A binder for this site on an archaeal nucleotidyl transferase of the AbiEii/AbiGii toxin family faced a mixed surface, with hydrophobic side chains beside charged residues and exposed backbone. The chemical problem was to cover the nonpolar parts without leaving polar groups stripped of water and unpaired. The structures and outcomes described here are predictions from a model, plausible but not measured.

Target sequence: MLTRKQIEKIALKNRVPLFTQERDYVQAVYLSLLYSKTIGLIFKGGTCLRIAYSSPRYSEDLDFNSDLDEDEAYKTLETAAKELEYFGIRAQIRNKRMSRSGFGFALSYMGPLYEGRDITKGMVRIDVSLRGENLSEERVMVRTEYDDVKTFVISAASLDHIFAEKVRALLVRGMARDLYDLWFLLERGVKPDIELINSKLALYDKSYSSEEMSERIAQLEKGWSKDLMPLLGVVIPYEVAAKRVVDGMMTGV

Starting minibinder: MKKKMTPKEKRESFEYELLDLIWRLASMSRMAIREGDSLGDGIDQVERLTREFLFSLKELLEKYRSM

Structure prediction before any mutation:
């Protein structure tokens, strides 16, 4: 396990809160342990953009798709959580929730910043979708800035899939981080796939509307800086992200 | 090689530690509400976190008053 001083040095360099850097570290350790056991979990979402695709935005949750049996998927995730102790990180699984379409739980951990009080614990929510969605995946070699985390290989959702899910997330829940992630993906050269986007929206009885998209984006200006400050060292202007995404969705390129 | 902090560096260090503590309370409180068995359970956890926050804040203020 990295020391408190090592986390402080990295967080200062990256201009993020200590708890944000600690969470990124624990996520990296956990993923290294998880993917030493299985490739049957397809990593996705904002943390996948961070860890697999070099997004500068830190993220809170670990999100996966899987075709594994529910009990097998859970047991593998649970085993990896127990193995955090090999790094000196004590962790507990809390609030396991099961449904027909998947499962999730909170991973509560005592990391480098833990001082014996609950406010110094950390938490990562883990969610697994078992919906049987067809998605493109790729093997990604992950290198981290953490000296005790060796290079490891993950199964990551393709950028096209993540883009389509972020469009759905923006239209359904509408968070600043979803707009930021769409901006990042467009800047990386991802081209919107309206057919794939509509297939993701169909689960919510929706289809893509550029008018609805523009309305949801407009609602994010008020909270933009507040919502992103703990997740980014430098927050790009709302106007830059909003214009790029509106224009990118309209041109379809 | 150790450097003494300038007055500007002390102010920046205090601001960083204060914001880190505030954002930790906010993050852990959001998680307590989201992950609680009920809203009432989540509120009880937030109350405990807030008491710990106040203790940590007092320590932080004393640290910088003594510098």
């Amino acid at each position: 396990m990295l020391t408190r001083k090592q986390i402080e040095k990295i967080a200062l360099k990256n201009r993020v809160p200590l708890f944000t850097q600690e969470r990124d570290y624990v996520q990296a350790v956990y993923l290294s342990l998880l993917y030493s056991k299985t490739i049957g979990l397809i990593f996705k979402g904002g943390t996948c953009l961070r860890i697999a695709y070099s997004s500068p935005r830190y993220s809170e949750d670990l999100d996966f798709n899987s075709d594994l049996d529910e009990d097998e998927a859970y047991k593998t995730l649970e085993t990896a959580a127990k193995e955090l102790e090999y790094f000196g990180i004590r962790a507990q699984i809390r609030n396991k929730r099961m449904s027909r379409s998947g499962f999730g739980f909170a991973l509560s951990y005592m990391g480098p910043l833990y001082e014996g009080r609950d406010i110094t614990k950390g938490m990562v929510r883990i969610d697994v979708s078992l919906r049987g969605e067809n998605l493109s995946e790729e093997r990604v070699m992950v290198r981290t800035e953490y000296d005790d985390v060796k290079t490891f290989v993950i199964s990551a959702a393709s950028l096209d899939h993540i883009f389509a899910e972020k469009v759905r997330a923006l239209l359904v829940r509408g968070m600043a981080r979803d707009l930021y992630d769409l901006w990042f993906l467009l800047e990386r050269g991802v081209k919107p796939d309206i057919e794939l986007i509509n297939s993701k929206l169909a689960l919510y009885d929706k289809s893509y509307s550029s008018e609805e998209m523009s309305e949801r984006i407009a609602q994010l200006e008020k909270g933009w800086s507040k919502d992103l400050m703990p997740l980014l060292g430098v927050v790009i202007p709302y106007e830059v992200a909003a214009k790029r995404v509106v224009d990118g969705m309209m041109t379809g390129v | 090689m150790k450097k003494k902090m300038t007055p500007k560096e002390k102010r920046e260090s205090f601001e960083y530690e204060l914001l880190d503590l505030i954002w930790r309370l906010a993050s852990m409180s959001r998680m307590a509400i989201r992950e609680g068995d009920s809203l009432g359970d989540g509120i009880d956890q937030v109350e405990r976190l807030t008491r710990e926050f106040l203790f940590s804040l007092k320590e932080l203020l004393e640290k910088y008053r003594s510098m």

The 67-residue binder presented two helices. Helix 1 ran past target L18 and F19 toward M123, while helix 2 lay against the target loop carrying R117, D118 and I119. Each variant was compared with the template, meaning the best design up to that point.

## Variant 1: D20L

D20L, in helix 1, greatly reduced predicted binding. The aspartate had rested against target L18 and hydrogen-bonded to its backbone, and with leucine the model could not place the binder reliably. Leucine is similar in size but has no side-chain oxygen to accept that bond, which probably explained the loss. D20 was retained.

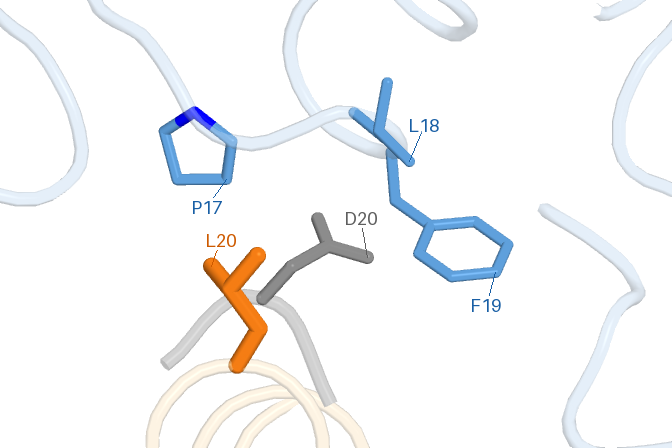
D20L near target P17, L18 and F19, with the old side chain in gray, the new one in orange and target residues in blue. Only one of the repeated predictions is pictured each time, with dashes for its possible hydrogen bonds; the text follows the consensus of the predictions, so the two can differ.

## Variant 2: D37Y

Predicted binding was essentially unchanged by D37Y, in a binder loop. The aspartate had only grazed target N95, and the tyrosine found no lasting partner. A larger side chain apparently offered little at this edge of the interface, and it was not kept.

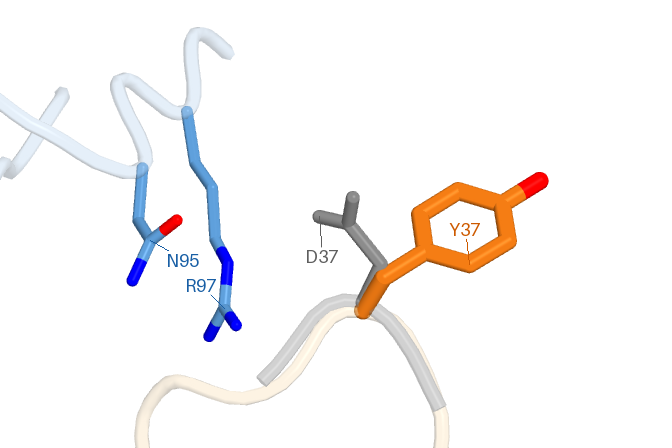
D37Y with target N95 and R97.

## Variant 3: M28Q and M31S

The helix 1 pair M28Q and M31S ranked about level with the template. Q28 exchanged methionine's packing against target K121 for hydrogen bonds to the backbone of D118 and K121, while the short S31 kept little of the contact with target M123. Elsewhere, binder R48 gained a salt bridge to target D118. Polar gains may have offset lost packing, or neither position mattered much. Both methionines stayed.

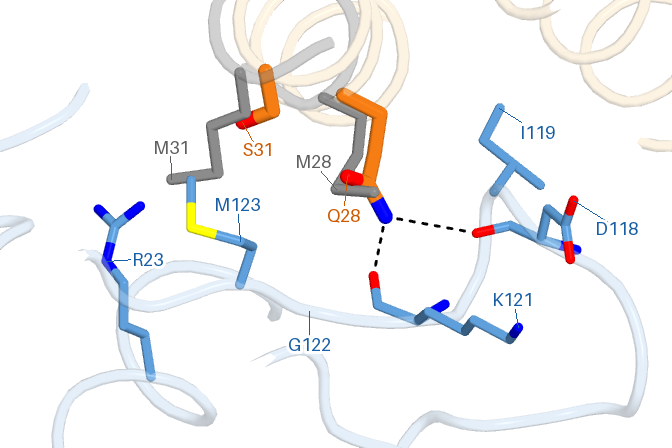
M28Q and M31S among target D118, K121 and M123.

## Variant 4: Y16V and W23V

Removing two aromatic side chains from helix 1, through Y16V and W23V, left predicted affinity about the same. V16 lost the tyrosine's contact with target L18 and its hydrogen bond to the backbone of target V16. V23 still touched target P230 but met P17 in place of F19. The salt bridge from binder R48 to target D118 appeared again and may have compensated. The template was not replaced.

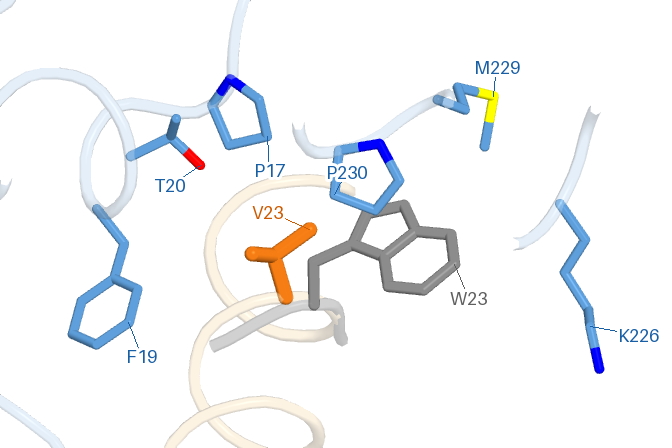
W23V beside target P17, F19 and P230.

## Variant 5: E52Y

Predicted affinity fell sharply with E52Y, in helix 2. The glutamate had lain along target R117, D118 and I119, hydrogen-bonding to the backbone of the latter two, whereas the tyrosine variant had no dependable bound arrangement. A carboxylate can accept bonds from neighboring backbone amides, and that benefit seemed to outweigh repulsion from nearby D118. E52 was kept.

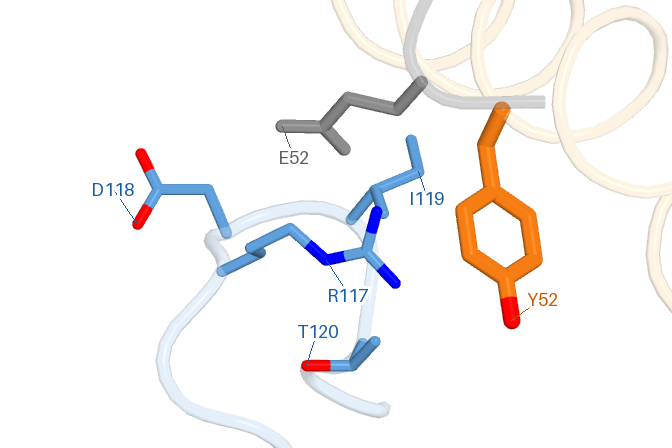
E52Y against target R117, D118 and I119.

## Variant 6: D20Y

The calculation disfavored D20Y, and it was set aside. Where aspartate had bonded to the backbone of target L18, tyrosine left the binder's placement uncertain. Its hydroxyl can form hydrogen bonds, but sits much farther from the helix. Together with D20L, this suggested a need for a short polar side chain.

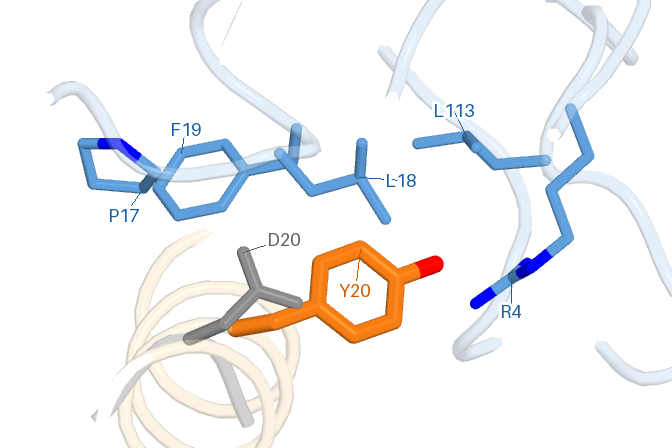
D20Y near target P17, L18 and F19.

## Variant 7: S27L

S27L, in helix 1, made no appreciable difference to predicted binding. Leucine contacted target F19, as serine had, and reached no new partner. Added hydrophobicity alone appeared insufficient, so the template kept serine.

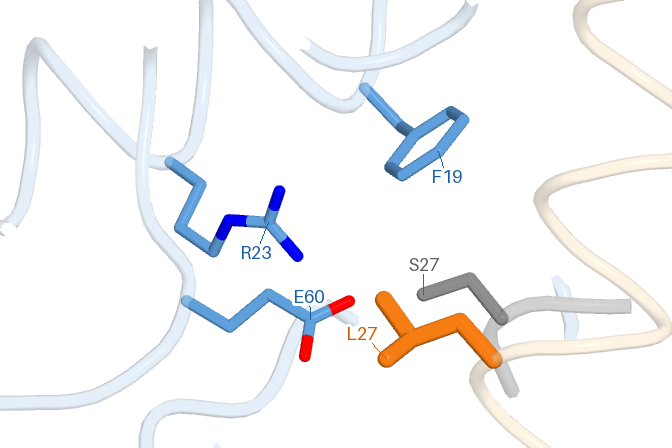
S27L with target F19, R23 and E60.

## Variant 8: S27F

With S27F at the same position, predicted affinity was much higher. Phenylalanine preserved the contact with target F19 and extended to E60 and M123. Its broad, flat ring plausibly filled space that serine and leucine left open. Binder R48 also paired with target D118, although that bridge had appeared before without a net benefit. This variant became the template.

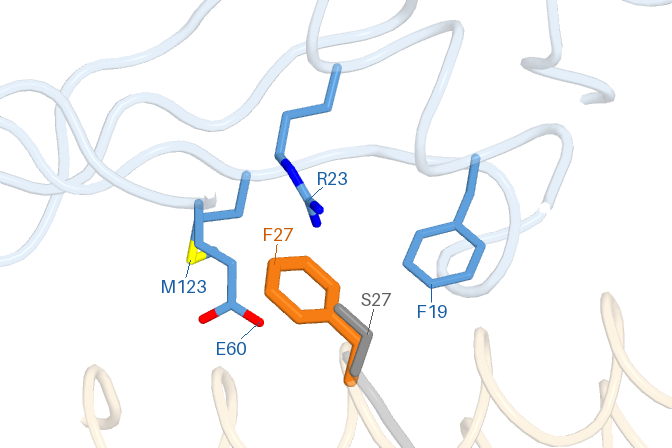
S27F among target F19, E60 and M123.

## Variant 9: D20V and L49F

Combining D20V in helix 1 with L49F in helix 2 gave a variant that ranked far lower and was dropped. In the template, D20 hydrogen-bonded to the backbone of both target L18 and F19, and L49 sat against target D118 and I119. No convincing complex emerged after the substitutions. Losing the aspartate fitted the earlier results at position 20, but crowding by F49 could also have contributed.

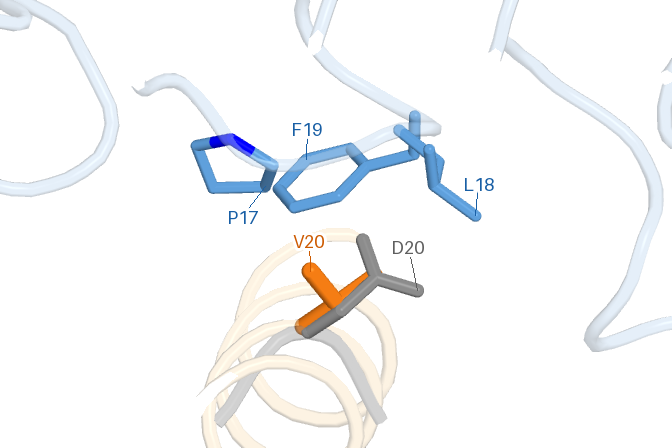
D20V, superimposed on the template's pose, near target P17, L18 and F19.

## Variant 10: F27L and Q45Y

F27L together with Q45Y, in helix 2, strongly reduced predicted binding. F27 had spanned target F19, E60 and M123, while Q45 had no consistent partner, and the variant could not be positioned with confidence. Because leucine had earlier done no better than serine at position 27, losing the ring was the likely cause. The effect of Y45 remained unknown, and neither substitution was kept.

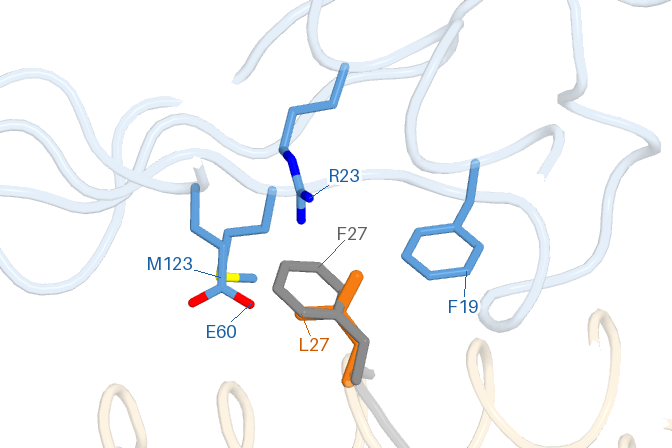
F27L beside target F19, E60 and M123.

## Variant 11: R30M and E52H

R30M and E52H, one on each helix, were heavily disfavored as a pair. The template had a salt bridge from R30 to target E60 and hydrogen bonds from E52 to the target loop backbone, but the variant's binding mode was unresolved. Methionine cannot form the bridge, and histidine is a poor mimic of a carboxylate. Any relief of repulsion near target R177 and D118 was apparently too small to compensate. Both charged residues stayed.

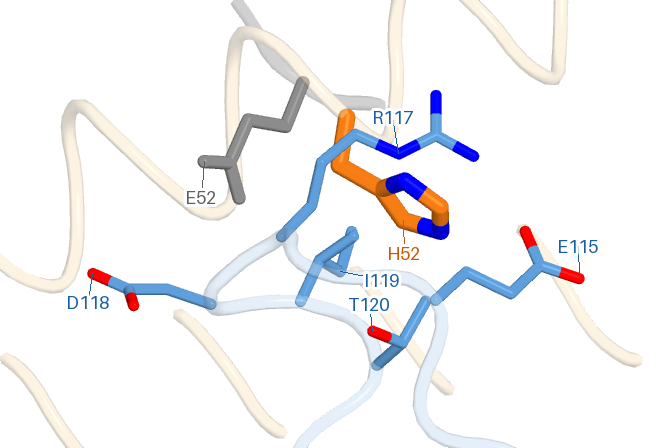
E52H, overlaid on the template's pose, with target R117, D118 and I119.

## Variant 12: S56M

Predicted affinity rose with S56M, in helix 2. Serine had hydrogen-bonded to target R117, whereas methionine lay against both R117 and T120. An exposed hydrogen bond competes with water, so covering the nonpolar portions of these residues may have been worth more. M56 joined F27 in the template.

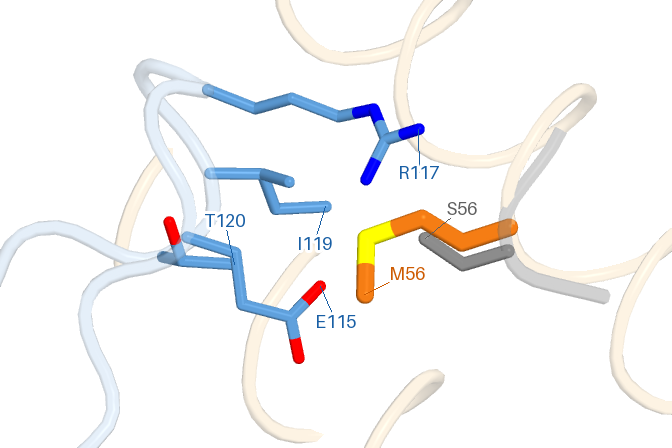
S56M next to target R117 and T120.

## Variant 13: R24Y and M56H

The variant carrying R24Y in helix 1 and M56H in helix 2 had much lower predicted affinity. R24 had packed against target F19 and I119, and M56 against R117 and T120, but the new sequence gave no trustworthy complex. Rigid rings may have fitted poorly where flexible chains had lain, though the two effects could not be separated. The template stood.

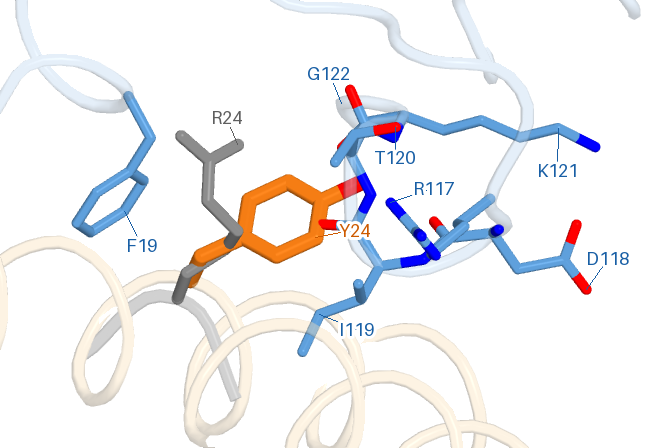
R24Y, placed on the template's pose, near target F19, I119 and K121.

## Variant 14: L25H

L25H, in helix 1, left the ranking about where it was. Histidine touched target I119 as leucine had, while binder E59 lost its salt bridge to target R117. The position seemed to tolerate a more polar side chain, but the substitution was not carried forward.

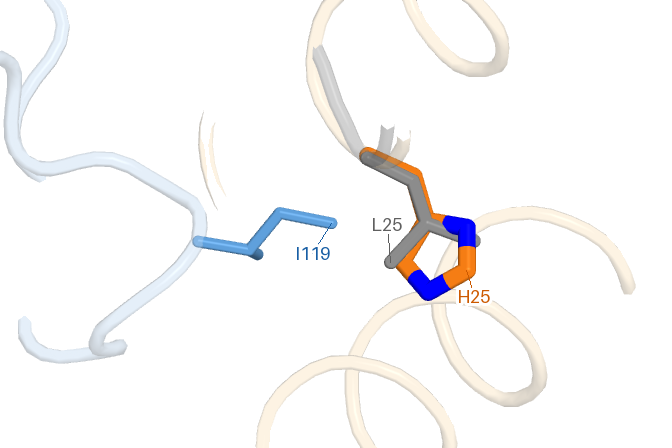
L25H beside target I119.

## Variant 15: R48K and F55E

Predicted binding improved with R48K and F55E, both in helix 2. In the template, R48 only brushed target D118, whereas K48 packed against it and formed a salt bridge. E55 replaced phenylalanine's packing against target R117 with another salt bridge, and binder Q45 gained a hydrogen bond to target D118. Better charge matching along the loop was a reasonable explanation, although neither substitution was tested alone. Both were kept.

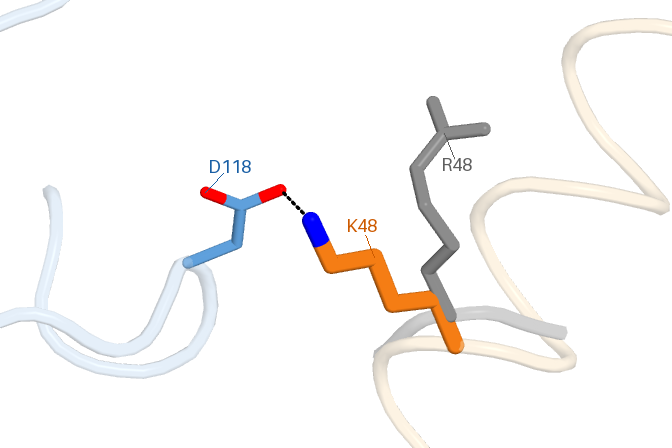
R48K with target D118.

## What the target favored

The best design combined S27F, S56M, R48K and F55E. It ranked far above the start, and its interface was predicted with confidence.

Final sequence: MKKKMTPKEKRESFEYELLDLIWRLAFMSRMAIREGDSLGDGIDQVEKLTREFLEMLKELLEKYRSM

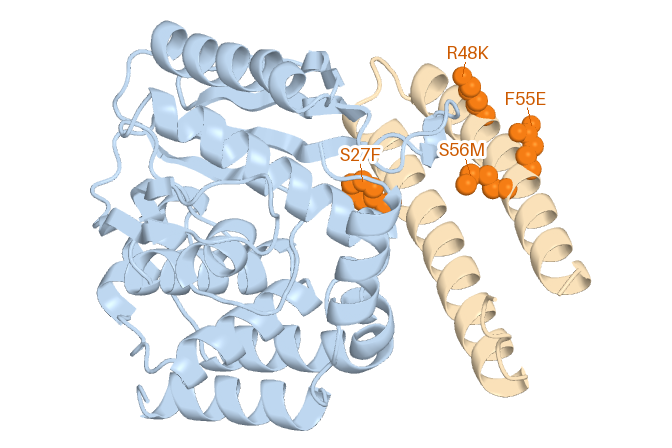
The final complex, with the target in pale blue, the binder in pale orange and the side chains from S27F, R48K, F55E and S56M as orange spheres.

On helix 1, the predictions favored an aromatic ring at binder position 27, reaching target F19, E60 and M123, and a short carboxylate at 20, facing the backbone of target L18 and F19. On helix 2, they favored glutamate at 52 for the backbone of target D118 and I119, and flexible, nonpolar methionine at 56 against target R117 and T120. Lysine at 48 and glutamate at 55 were favored together, opposite target D118 and R117.

The calculations argued most clearly against replacing binder D20 or E52 with hydrophobic or aromatic residues, and against giving up the ring at 27. Keeping R24, R30 and L49 also looked prudent, though each was changed only alongside another residue. Binder positions 16, 23, 25, 28, 31 and 37 accepted the substitutions tried with little change in predicted binding.